# Exploring a minibinder interface, round by round

The target is a carboxypeptidase regulatory-like domain-containing protein from a Planctomycetota bacterium.

Target sequence: MRSRLAPVASVLAACLLLTGCQRIANVSGTVRVDGKPAKGLIVVFDPQATDAPRGVATTEGDGRYTVRRLGPGAKSGVPIGSYAVKVMADADNPASPKVPASYASGSALSFEVKGGGNTFDIDISNK

Starting binder, 80 residues: NNLSIEELKEEVEKAYKKVMKMQKELFKEKPEMEEKIKDAANARLAEIRYAKKNGGTKKEYEDALASAKEMKEILEEAAQ

Predicted starting complex, target first:
């Protein structure tokens, strides 16, 4: 009985270690400006959690973006948690459309990243 | 943390020059690295450039400095 319980204790310790690991989830989406897919925009996911890495992406020609987190090798995804989201024009990219300040420094956008695949489509109006 | 907005702006300018020089040196020595780090590097450079051109808040400059630090780390690892 006691020797069989030792494996149970090992499993419990492993479970505690796993519950302490930050899960990473993929995040993607499409940015549209005035109804059209927008290339050359920067999307930033600022974590609410202390010590979580920031997520950053650039939109492609079809307006799609895939978030990568800080770290070597430009790893895909970000930890599960709540993020403030902002969208910025790239000042040196002539293809980058204008974005109102209400989506950049004054952004009220947020997104909760959950386990599995996450899609966050962003619609921007310059009106 | 105690830097004024004007001091942060100056730090962003310096950091941008440094990471651009580091990237140029890296791609000269390891041309294959340009494609490998492209997406992560471009997004961080764009955030720094945004702050240089449009900055006006302490947070914007602080975010740009964080991106410059991230860029430096990416370039240093790729150079190994």
């Amino acid at each position: 009985m006691r020797s069989r319980l030792a494996p149970v204790a090992s499993v419990l310790a492993a479970c505690l270690l796993l519950t302490g690991c930050q899960r990473i989830a993929n995040v993607s989406g499409t940015v549209r400006v005035d109804g059209k897919p927008a290339k050359g925009l920067i999307v930033v996911f600022d974590p609410q959690a202390t010590d979580a890495p920031r997520g950053v992406a650039t939109t492609e020609g079809d307006g799609r973006y895939t978030v990568r987190r800080l770290g070597p090798g430009a790893k895909s995804g970000v930890p599960i948690g709540s993020y403030a989201v902002k969208v910025m024009a790239d000042a040196d990219n002539p293809a980058s459309p204008k974005v109102p300040a209400s989506y950049a420094s004054g952004s009220a956008l947020s997104f909760e990243v959950k386990g599995g695949g996450n899609t966050f489509d962003i619609d921007i109006s310059n009106k | 943390n105690n830097l004024s907005i004007e001091e942060l702006k100056e730090e962003v300018e310096k950091a941008y020059k440094k990471v651009m020089k580091m990237q140029k040196e890296l791609f000269k020595e390891k041309p294959e690295m340009e494609e490998k780090i492209k997406d992560a590097a471009n997004a961080r450079l764009a955030e720094i450039r945004y702050a240089k051109k449009n900055g006006g808040t302490k947070k914007e400059y602080e975010d740009a400095l964080a991106s410059a630090k991230e860029m430096k780390e990416i370039l240093e690892e790729a150079a190994q």

On the target, the site combines hydrophobic strand residues (Ile42, Val44, Val56, Met88) with positive Arg54, Arg68 and Lys86. One target loop runs through Leu70 to Ala74, and another carries acidic Asp90 and Asp92. The binder meets this surface with helix 2 and helix 3.

All structures and outcomes here are computed, by modelling each complex and assessing its interface, rather than measured. Each round makes replacements in the working design, the best binder so far, and is compared with it. Residues belong to the binder unless marked as the target's.

## Round 1: Y50L, K53W, E70K

Problem: Tyr50 rests on target Met88, while Lys53 and Glu70 form salt bridges to target Asp92 and Arg54, respectively. Can I order Y50L, K53W and E70K without worrying about losing binding?

Solution: No, predicted binding drops, and no reliable pose emerges. Removing both charge pairings may be responsible, though no replacement is isolated.

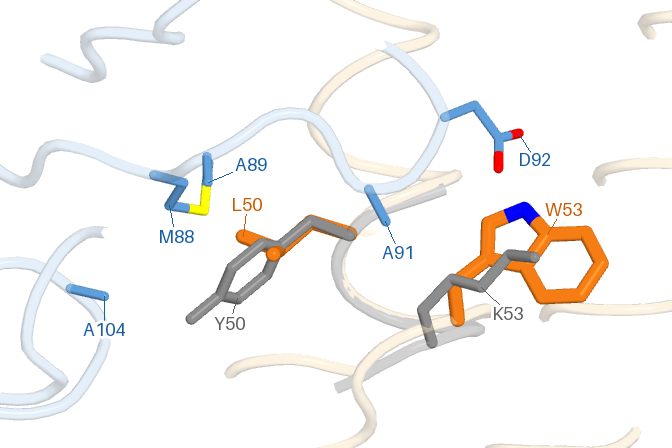
Y50L and K53W on the earlier pose near target Met88 and Asp92, with old side chains gray, new ones orange and target residues blue. Here and below, any dashes link polar atoms that lie close in one sampled model; the text counts only contacts that most of the models share.

## Round 2: E47Q

Problem: Glu47, on helix 2, pairs with target Arg54 and Lys86. If we make E47Q, do we lose affinity?

Solution: No, predicted affinity is roughly kept. The binder sits differently, however, with neutral Gln47 hydrogen-bonding to the target backbone at Arg69 and Gly71. The charge may help set the original orientation. Glu47 stays.

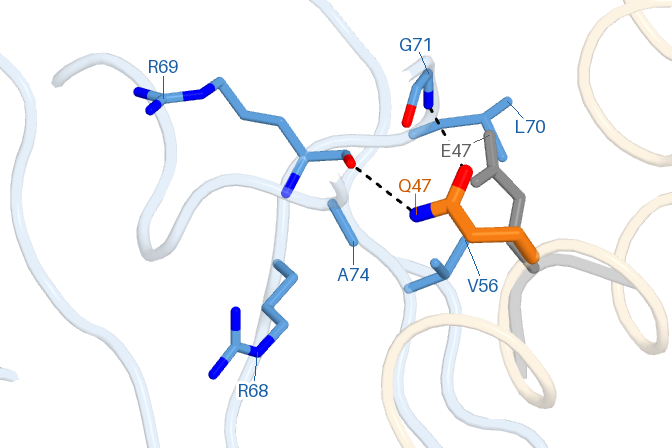
E47Q near target Arg69 and Gly71, with the old binder laid onto the new pose.

## Round 3: A43L

Problem: Ala43, on helix 2, lies against target Val56. A43L: keep or toss, binding-wise?

Solution: Toss; modelled binding worsens. Placement becomes uncertain, perhaps because leucine's branched side chain fits poorly in the existing pose.

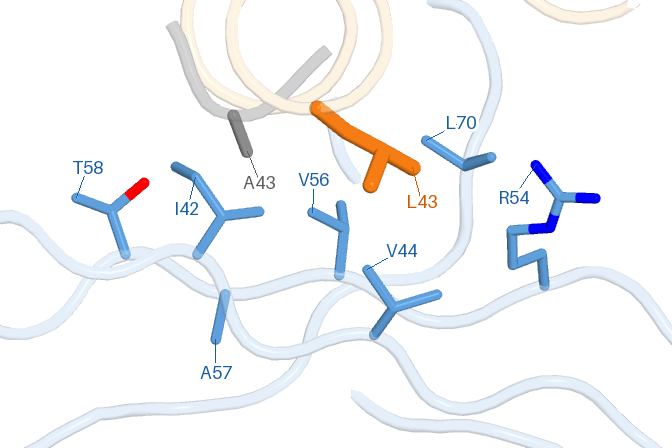
A43L beside target Ile42, Val44 and Val56.

## Round 4: A46K, S67L, E73R, E77K

Problem: Ala46 touches target Ile42 and Asp90, Ser67 hydrogen-bonds to target Arg54, Glu73 grazes target Leu70, and Glu77 meets target Pro72. Should A46K, S67L, E73R and E77K together be considered a gain-of-binding variant?

Solution: No, it is predicted to lose binding. Without a dependable pose, the contacts cannot identify the cause.

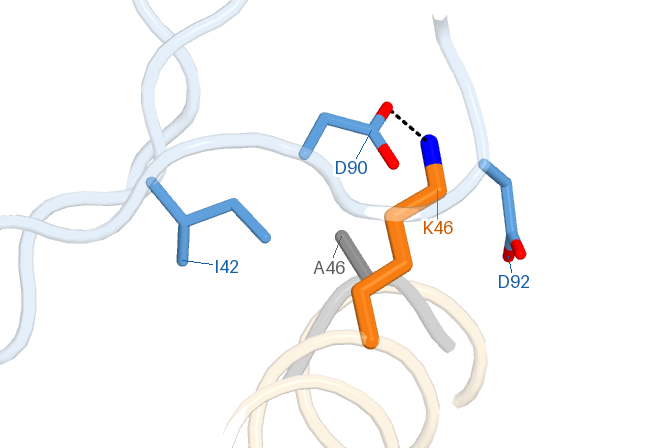
A46K near target Ile42, Asp90 and Asp92.

## Round 5: D39Q

Problem: Asp39, on helix 2, pairs with target Arg68 but lies near negative target Glu60. Is D39Q expected to enhance or reduce affinity?

Solution: It is expected to do neither. Gln39 makes no lasting contact, so losing an attraction and a repulsion may cancel out. The working design stands.

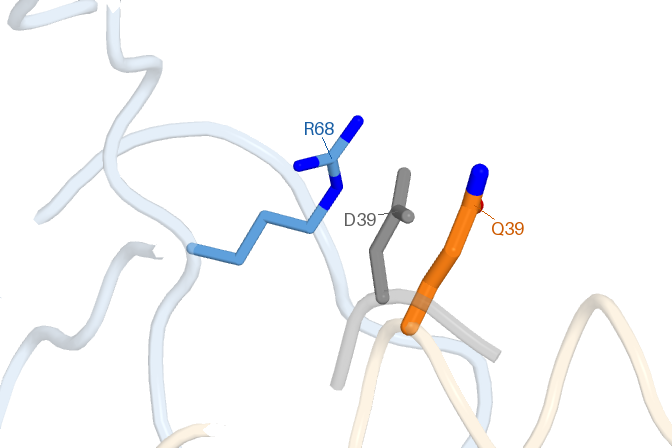
D39Q beside target Arg68.

## Round 6: A40S, A43F, A46I, N54D

Problem: Along helix 2, Ala40, Ala43 and Ala46 meet target Ala74, Val56 and Ile42, respectively, and Asn54 brushes target Ala91. Can I order A40S, A43F, A46I and N54D without risking binding?

Solution: No, binding is expected to drop. No clear pose forms, possibly because enlarging three alanines together holds the helix off the surface.

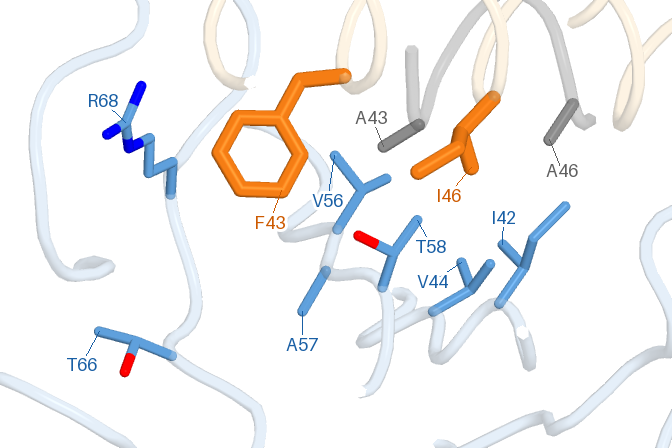
A43F and A46I near target Ile42 and Val56.

## Round 7: S67E

Problem: Ser67, on helix 3, hydrogen-bonds to target Arg54. If we make S67E, do we lose affinity?

Solution: Yes, computed affinity falls, and the pose is unresolved. Glutamate could in principle pair with that arginine, so the contacts leave this loss unexplained.

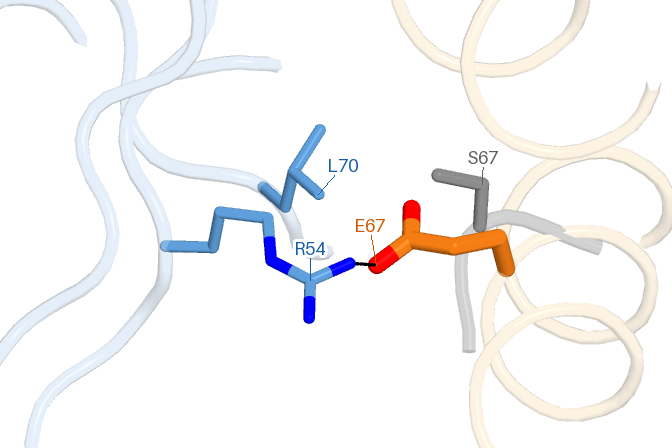
S67E near target Arg54 and Leu70.

## Round 8: A43F, E60Y, D63Q, S67Y

Problem: Ala43 touches target Val56, while Glu60, Asp63 and Ser67 make polar contacts with target Ser105, Lys86 and Arg54, respectively. A43F, E60Y, D63Q and S67Y: keep or toss?

Solution: Either; predicted binding is about the same, so the working design stands. The binder shifts, both tyrosines reach target Leu70, and Phe43 contacts target Val56, Arg68, Leu70 and Ala74. Aromatic packing may offset the lost polar contacts.

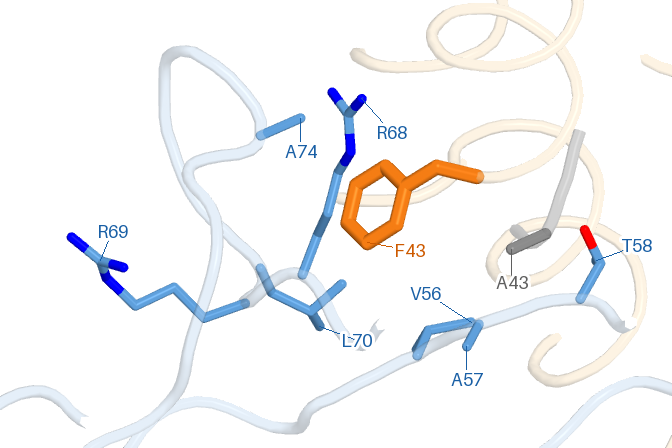
A43F among target Val56, Arg68, Leu70 and Ala74.

## Round 9: K59G, D63K, A64I

Problem: On helix 3, Lys59 and Ala64 have no regular partner, while Asp63 pairs with target Lys86. Do K59G, D63K and A64I make a gain-of-binding variant?

Solution: No, modelled binding weakens, with no trustworthy pose. Lys63 may repel target Lys86, and glycine may loosen the helix.

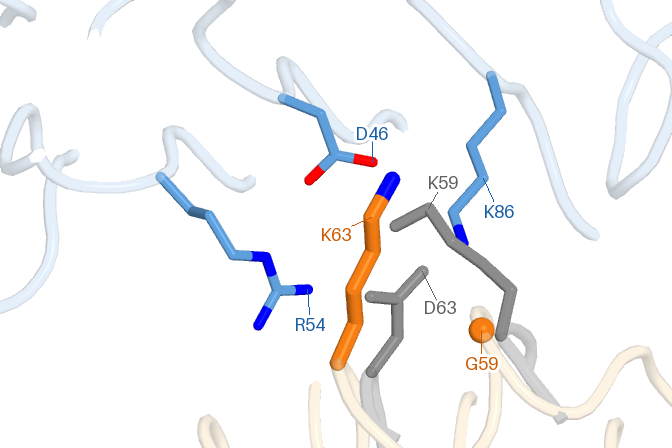
D63K and K59G on the earlier pose, with target Asp46, Arg54 and Lys86.

## Round 10: R49H, E70K, I74V

Problem: Arg49 bridges target Asp90 and Asp92, Glu70 pairs with target Arg54, and Ile74 skims target Gly71. Is combining R49H, E70K and I74V expected to enhance or reduce affinity?

Solution: It is expected to reduce it. Docking becomes uncertain, plausibly because both helices lose complementary charges.

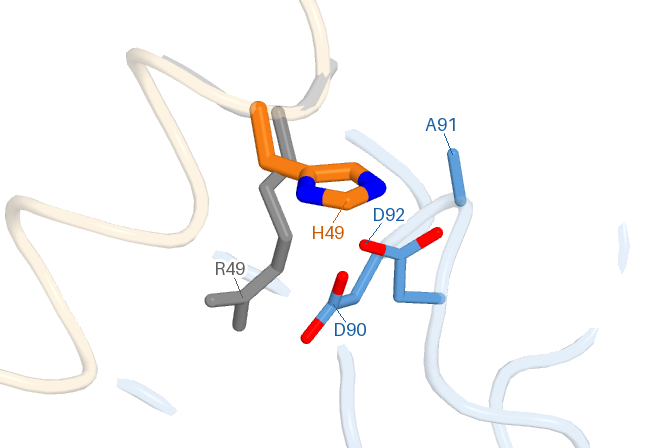
R49H on the earlier pose near target Asp90 and Asp92.

## Round 11: A78L

Problem: Ala78, late in helix 3, has no consistent target contact. Can I order A78L without losing binding?

Solution: Yes, binding is predicted to hold steady, probably because Leu78 finds no partner either. It is not carried forward.

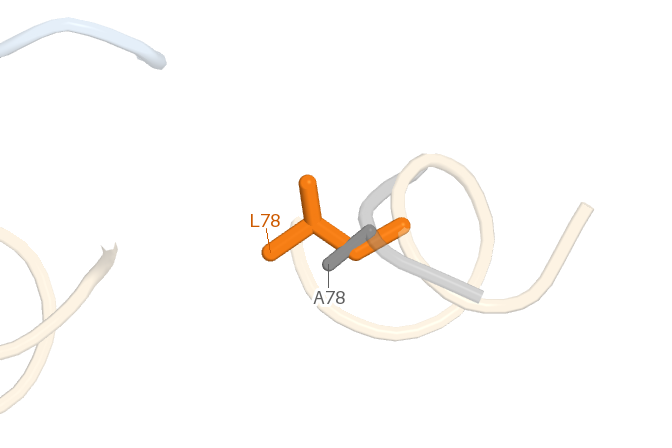
A78L with the old binder laid onto the new pose and no target residue close enough to draw.

## Round 12: R49D, N54L, K59L

Problem: Arg49 pairs with target Asp90 and Asp92, Asn54 grazes target Ala91, and Lys59 lacks a stable contact. If we make R49D, N54L and K59L, do we lose affinity?

Solution: Yes, predicted affinity falls, leaving no convincing pose. Repulsion between Asp49 and the target's acidic loop is a plausible contributor.

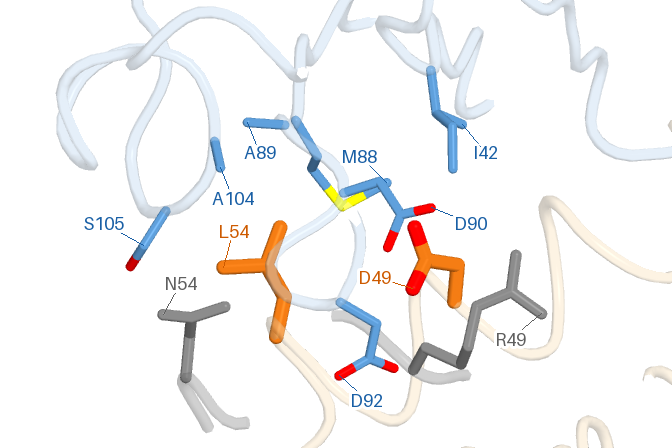
R49D and N54L with target Met88, Asp90 and Asp92.

## Round 13: D39E, A51H, A78I

Problem: Asp39 pairs with target Arg68 close to target Glu60, while Ala51 and Ala78 make no lasting contacts. D39E, A51H and A78I: keep or toss?

Solution: Keep; modelled binding improves, and all three enter the working design. Glu39 retains the salt bridge without the nearby like charge, His51 brushes target Met88, and Ile78 remains unengaged. Binder Glu60 gains a bridge to target Lys86, while Glu70 leaves target Leu70. Better charge matching may explain the gain, but credit belongs to the set.

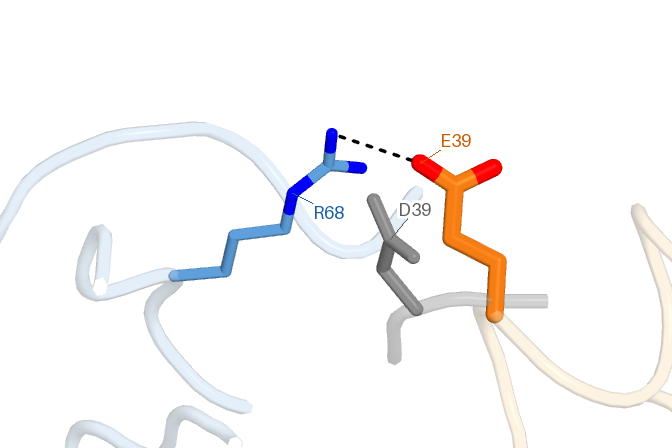
D39E beside target Arg68.

## Round 14: D63K

Problem: Asp63 now pairs with target Arg54 while lying near target Asp46. Should D63K be considered a gain-of-binding variant?

Solution: No, predicted binding falls sharply, and no reliable pose remains. Repulsion from the target's nearby positive residues probably outweighs any attraction to its Asp46.

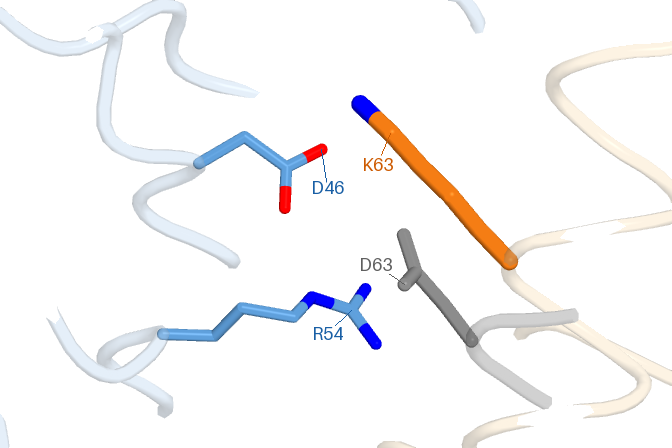
D63K near target Asp46 and Arg54.

## Round 15: R44H, E47L, K53M

Problem: On helix 2, Arg44 leans on target Leu70, Glu47 pairs with target Arg54, and Lys53 just reaches target Ala91. Are R44H, E47L and K53M together expected to be affinity-enhancing or affinity-reducing?

Solution: They are expected to be strongly reducing. Placement is uncertain, perhaps partly because leucine cannot replace Glu47's polar interactions.

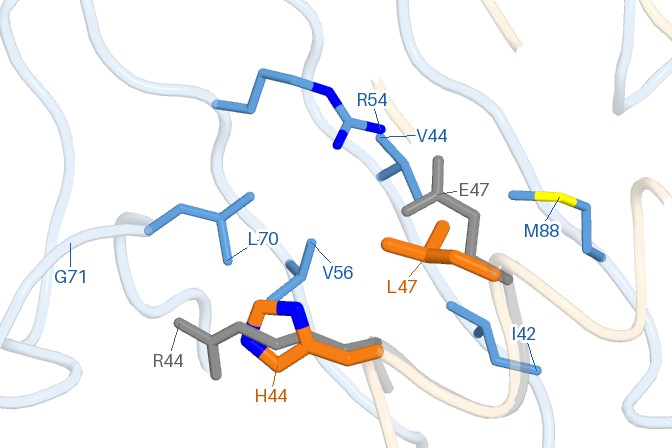
E47L and R44H on the earlier pose near target Arg54, Leu70 and Met88.

## Round 16: I37E

Problem: Ile37, on helix 2, has no persistent target contact. Can I order I37E without worrying about binding?

Solution: Yes, binding is predicted to improve greatly, and I37E joins the working design. Glu37 settles against target Pro72, Gly73 and Ala74. The pose shifts, bringing Lys36, Ala40 and Ala43 onto target Arg68, Leu70 and Ile42, respectively, although binder Glu60 loses its salt bridge. The benefit seems to come from engaging the loop and reseating the helix.

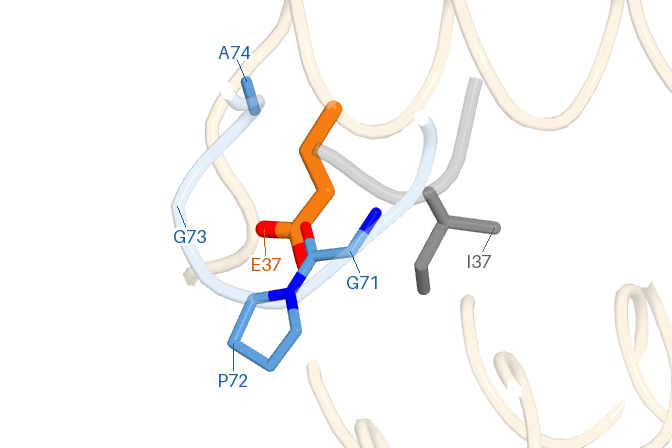
I37E near target Pro72, Gly73 and Ala74, with the old binder laid onto the new pose.

## Round 17: E47Y, H51E, D63K, I78M

Problem: Glu47 bridges target Arg54 and Lys86, His51 grazes that lysine, Asp63 lies near target Asp46, and Ile78 now touches target Gly71 and Pro72. If we make E47Y, H51E, D63K and I78M, do we lose affinity?

Solution: Yes, computed affinity falls steeply. Tyr47 hydrogen-bonds to target Asp46 and Lys86, Glu51 disengages, and Met78 keeps the loop contacts. Lys63 pairs with target Asp46 but approaches target Arg54 and Lys86. That repulsion and the lost salt bridges probably outweigh the new bonds.

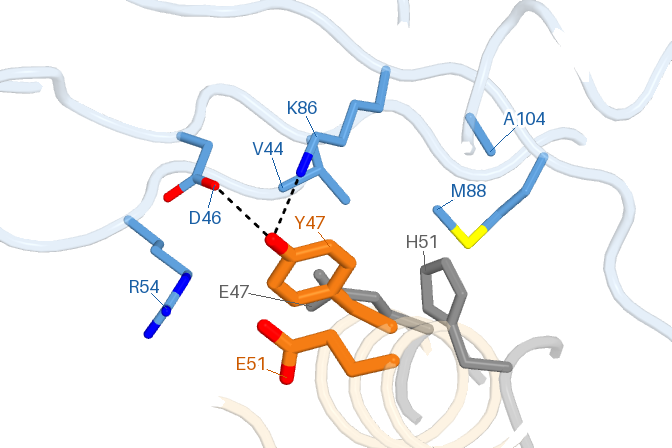
E47Y and H51E with target Asp46, Arg54 and Lys86.

## Round 18: K36E, E47L, L75I

Problem: Lys36 lies against like-charged target Arg68, Glu47 bridges target Arg54 and Lys86, and Leu75 skims target Leu70. K36E, E47L and L75I: keep or toss?

Solution: Toss; predicted binding is much worse, with no settled pose. E47L is again a suspect, though it has not been tested alone.

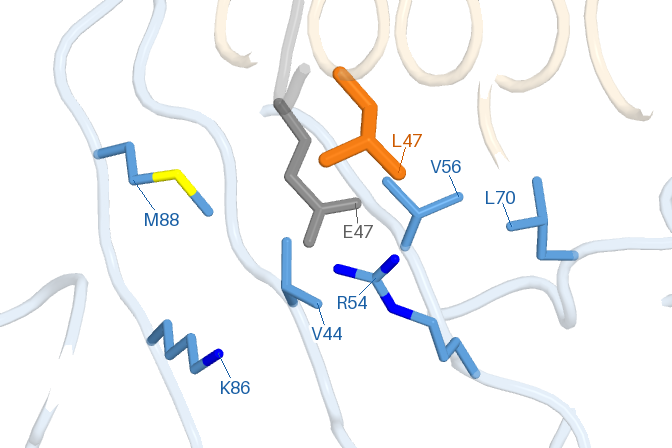
E47L among target Val44, Arg54, Lys86 and Met88.

## Round 19: K9R, A40I, A46K, E76K

Problem: Ala40 touches target Leu70, and Ala46 meets target Ile42 and Asp90. Lys9 (helix 1) and Glu76 (helix 3) lack regular partners. Do K9R, A40I, A46K and E76K make a gain-of-binding variant?

Solution: Yes, it gains predicted binding, and all four are kept. Ile40 spans target Arg68, Leu70 and Ala74, while Lys46 preserves alanine's packing and takes over from Arg49 in bridging target Asp90. These two probably contribute most, since Arg9 and Lys76 remain unengaged, but neither is isolated.

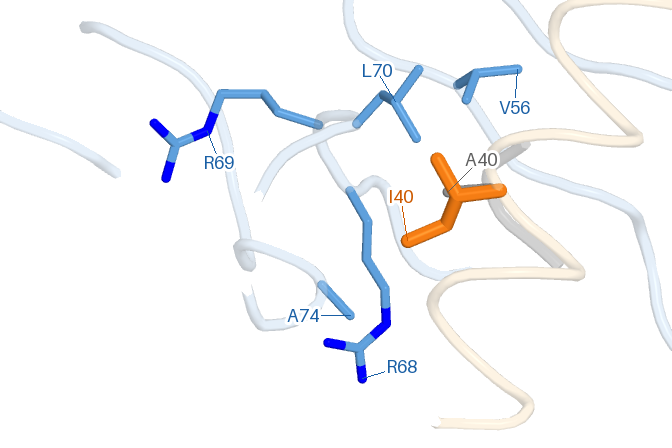
A40I beside target Arg68, Leu70 and Ala74.

## What this target wants from a binder

The best design comes from round 19 and is predicted to bind far better than the start. It carries K9R, I37E, D39E, A40I, A46K, A51H, E76K and A78I.

Final sequence: NNLSIEELREEVEKAYKKVMKMQKELFKEKPEMEEKEKEIANARLKEIRYHKKNGGTKKEYEDALASAKEMKEILKEIAQ

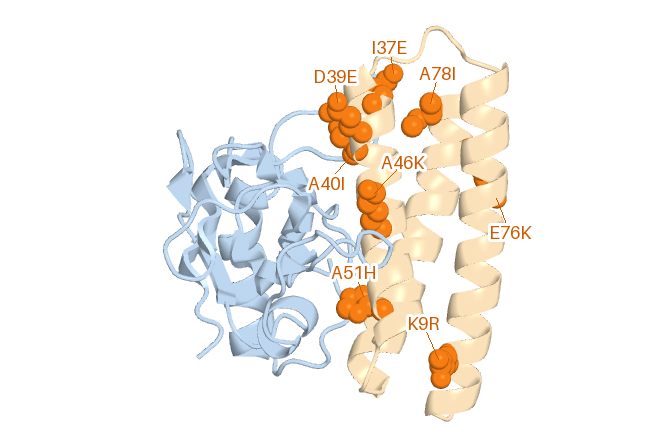
The final complex, with the target pale blue, the binder pale orange and side chains that differ from the start as orange spheres.

The predictions favor matched charges along helix 2: Glu47 facing target Arg54 and Lys86, and positive side chains at 46, 49 and 53 facing target Asp90 and Asp92. Alongside them, small Ala43 fits against target Val56 and aromatic Tyr50 covers target Met88.

They also favor engaging the target loop from Leu70 to Ala74. Glutamate at 37, the only replacement to improve predicted binding alone, finishes hydrogen-bonded to the backbone of target Gly73. Hydrophobic side chains at 40, 71, 74 and 78 gather around target Leu70.

The predictions argue against lysine at 63, leucine at 43 and glutamate at 67, although aromatics at 43 and 67 are tolerated in one shifted combination. Leucine at 47, lysine at 70 and removing Arg49 also look unfavorable, on evidence from grouped replacements only.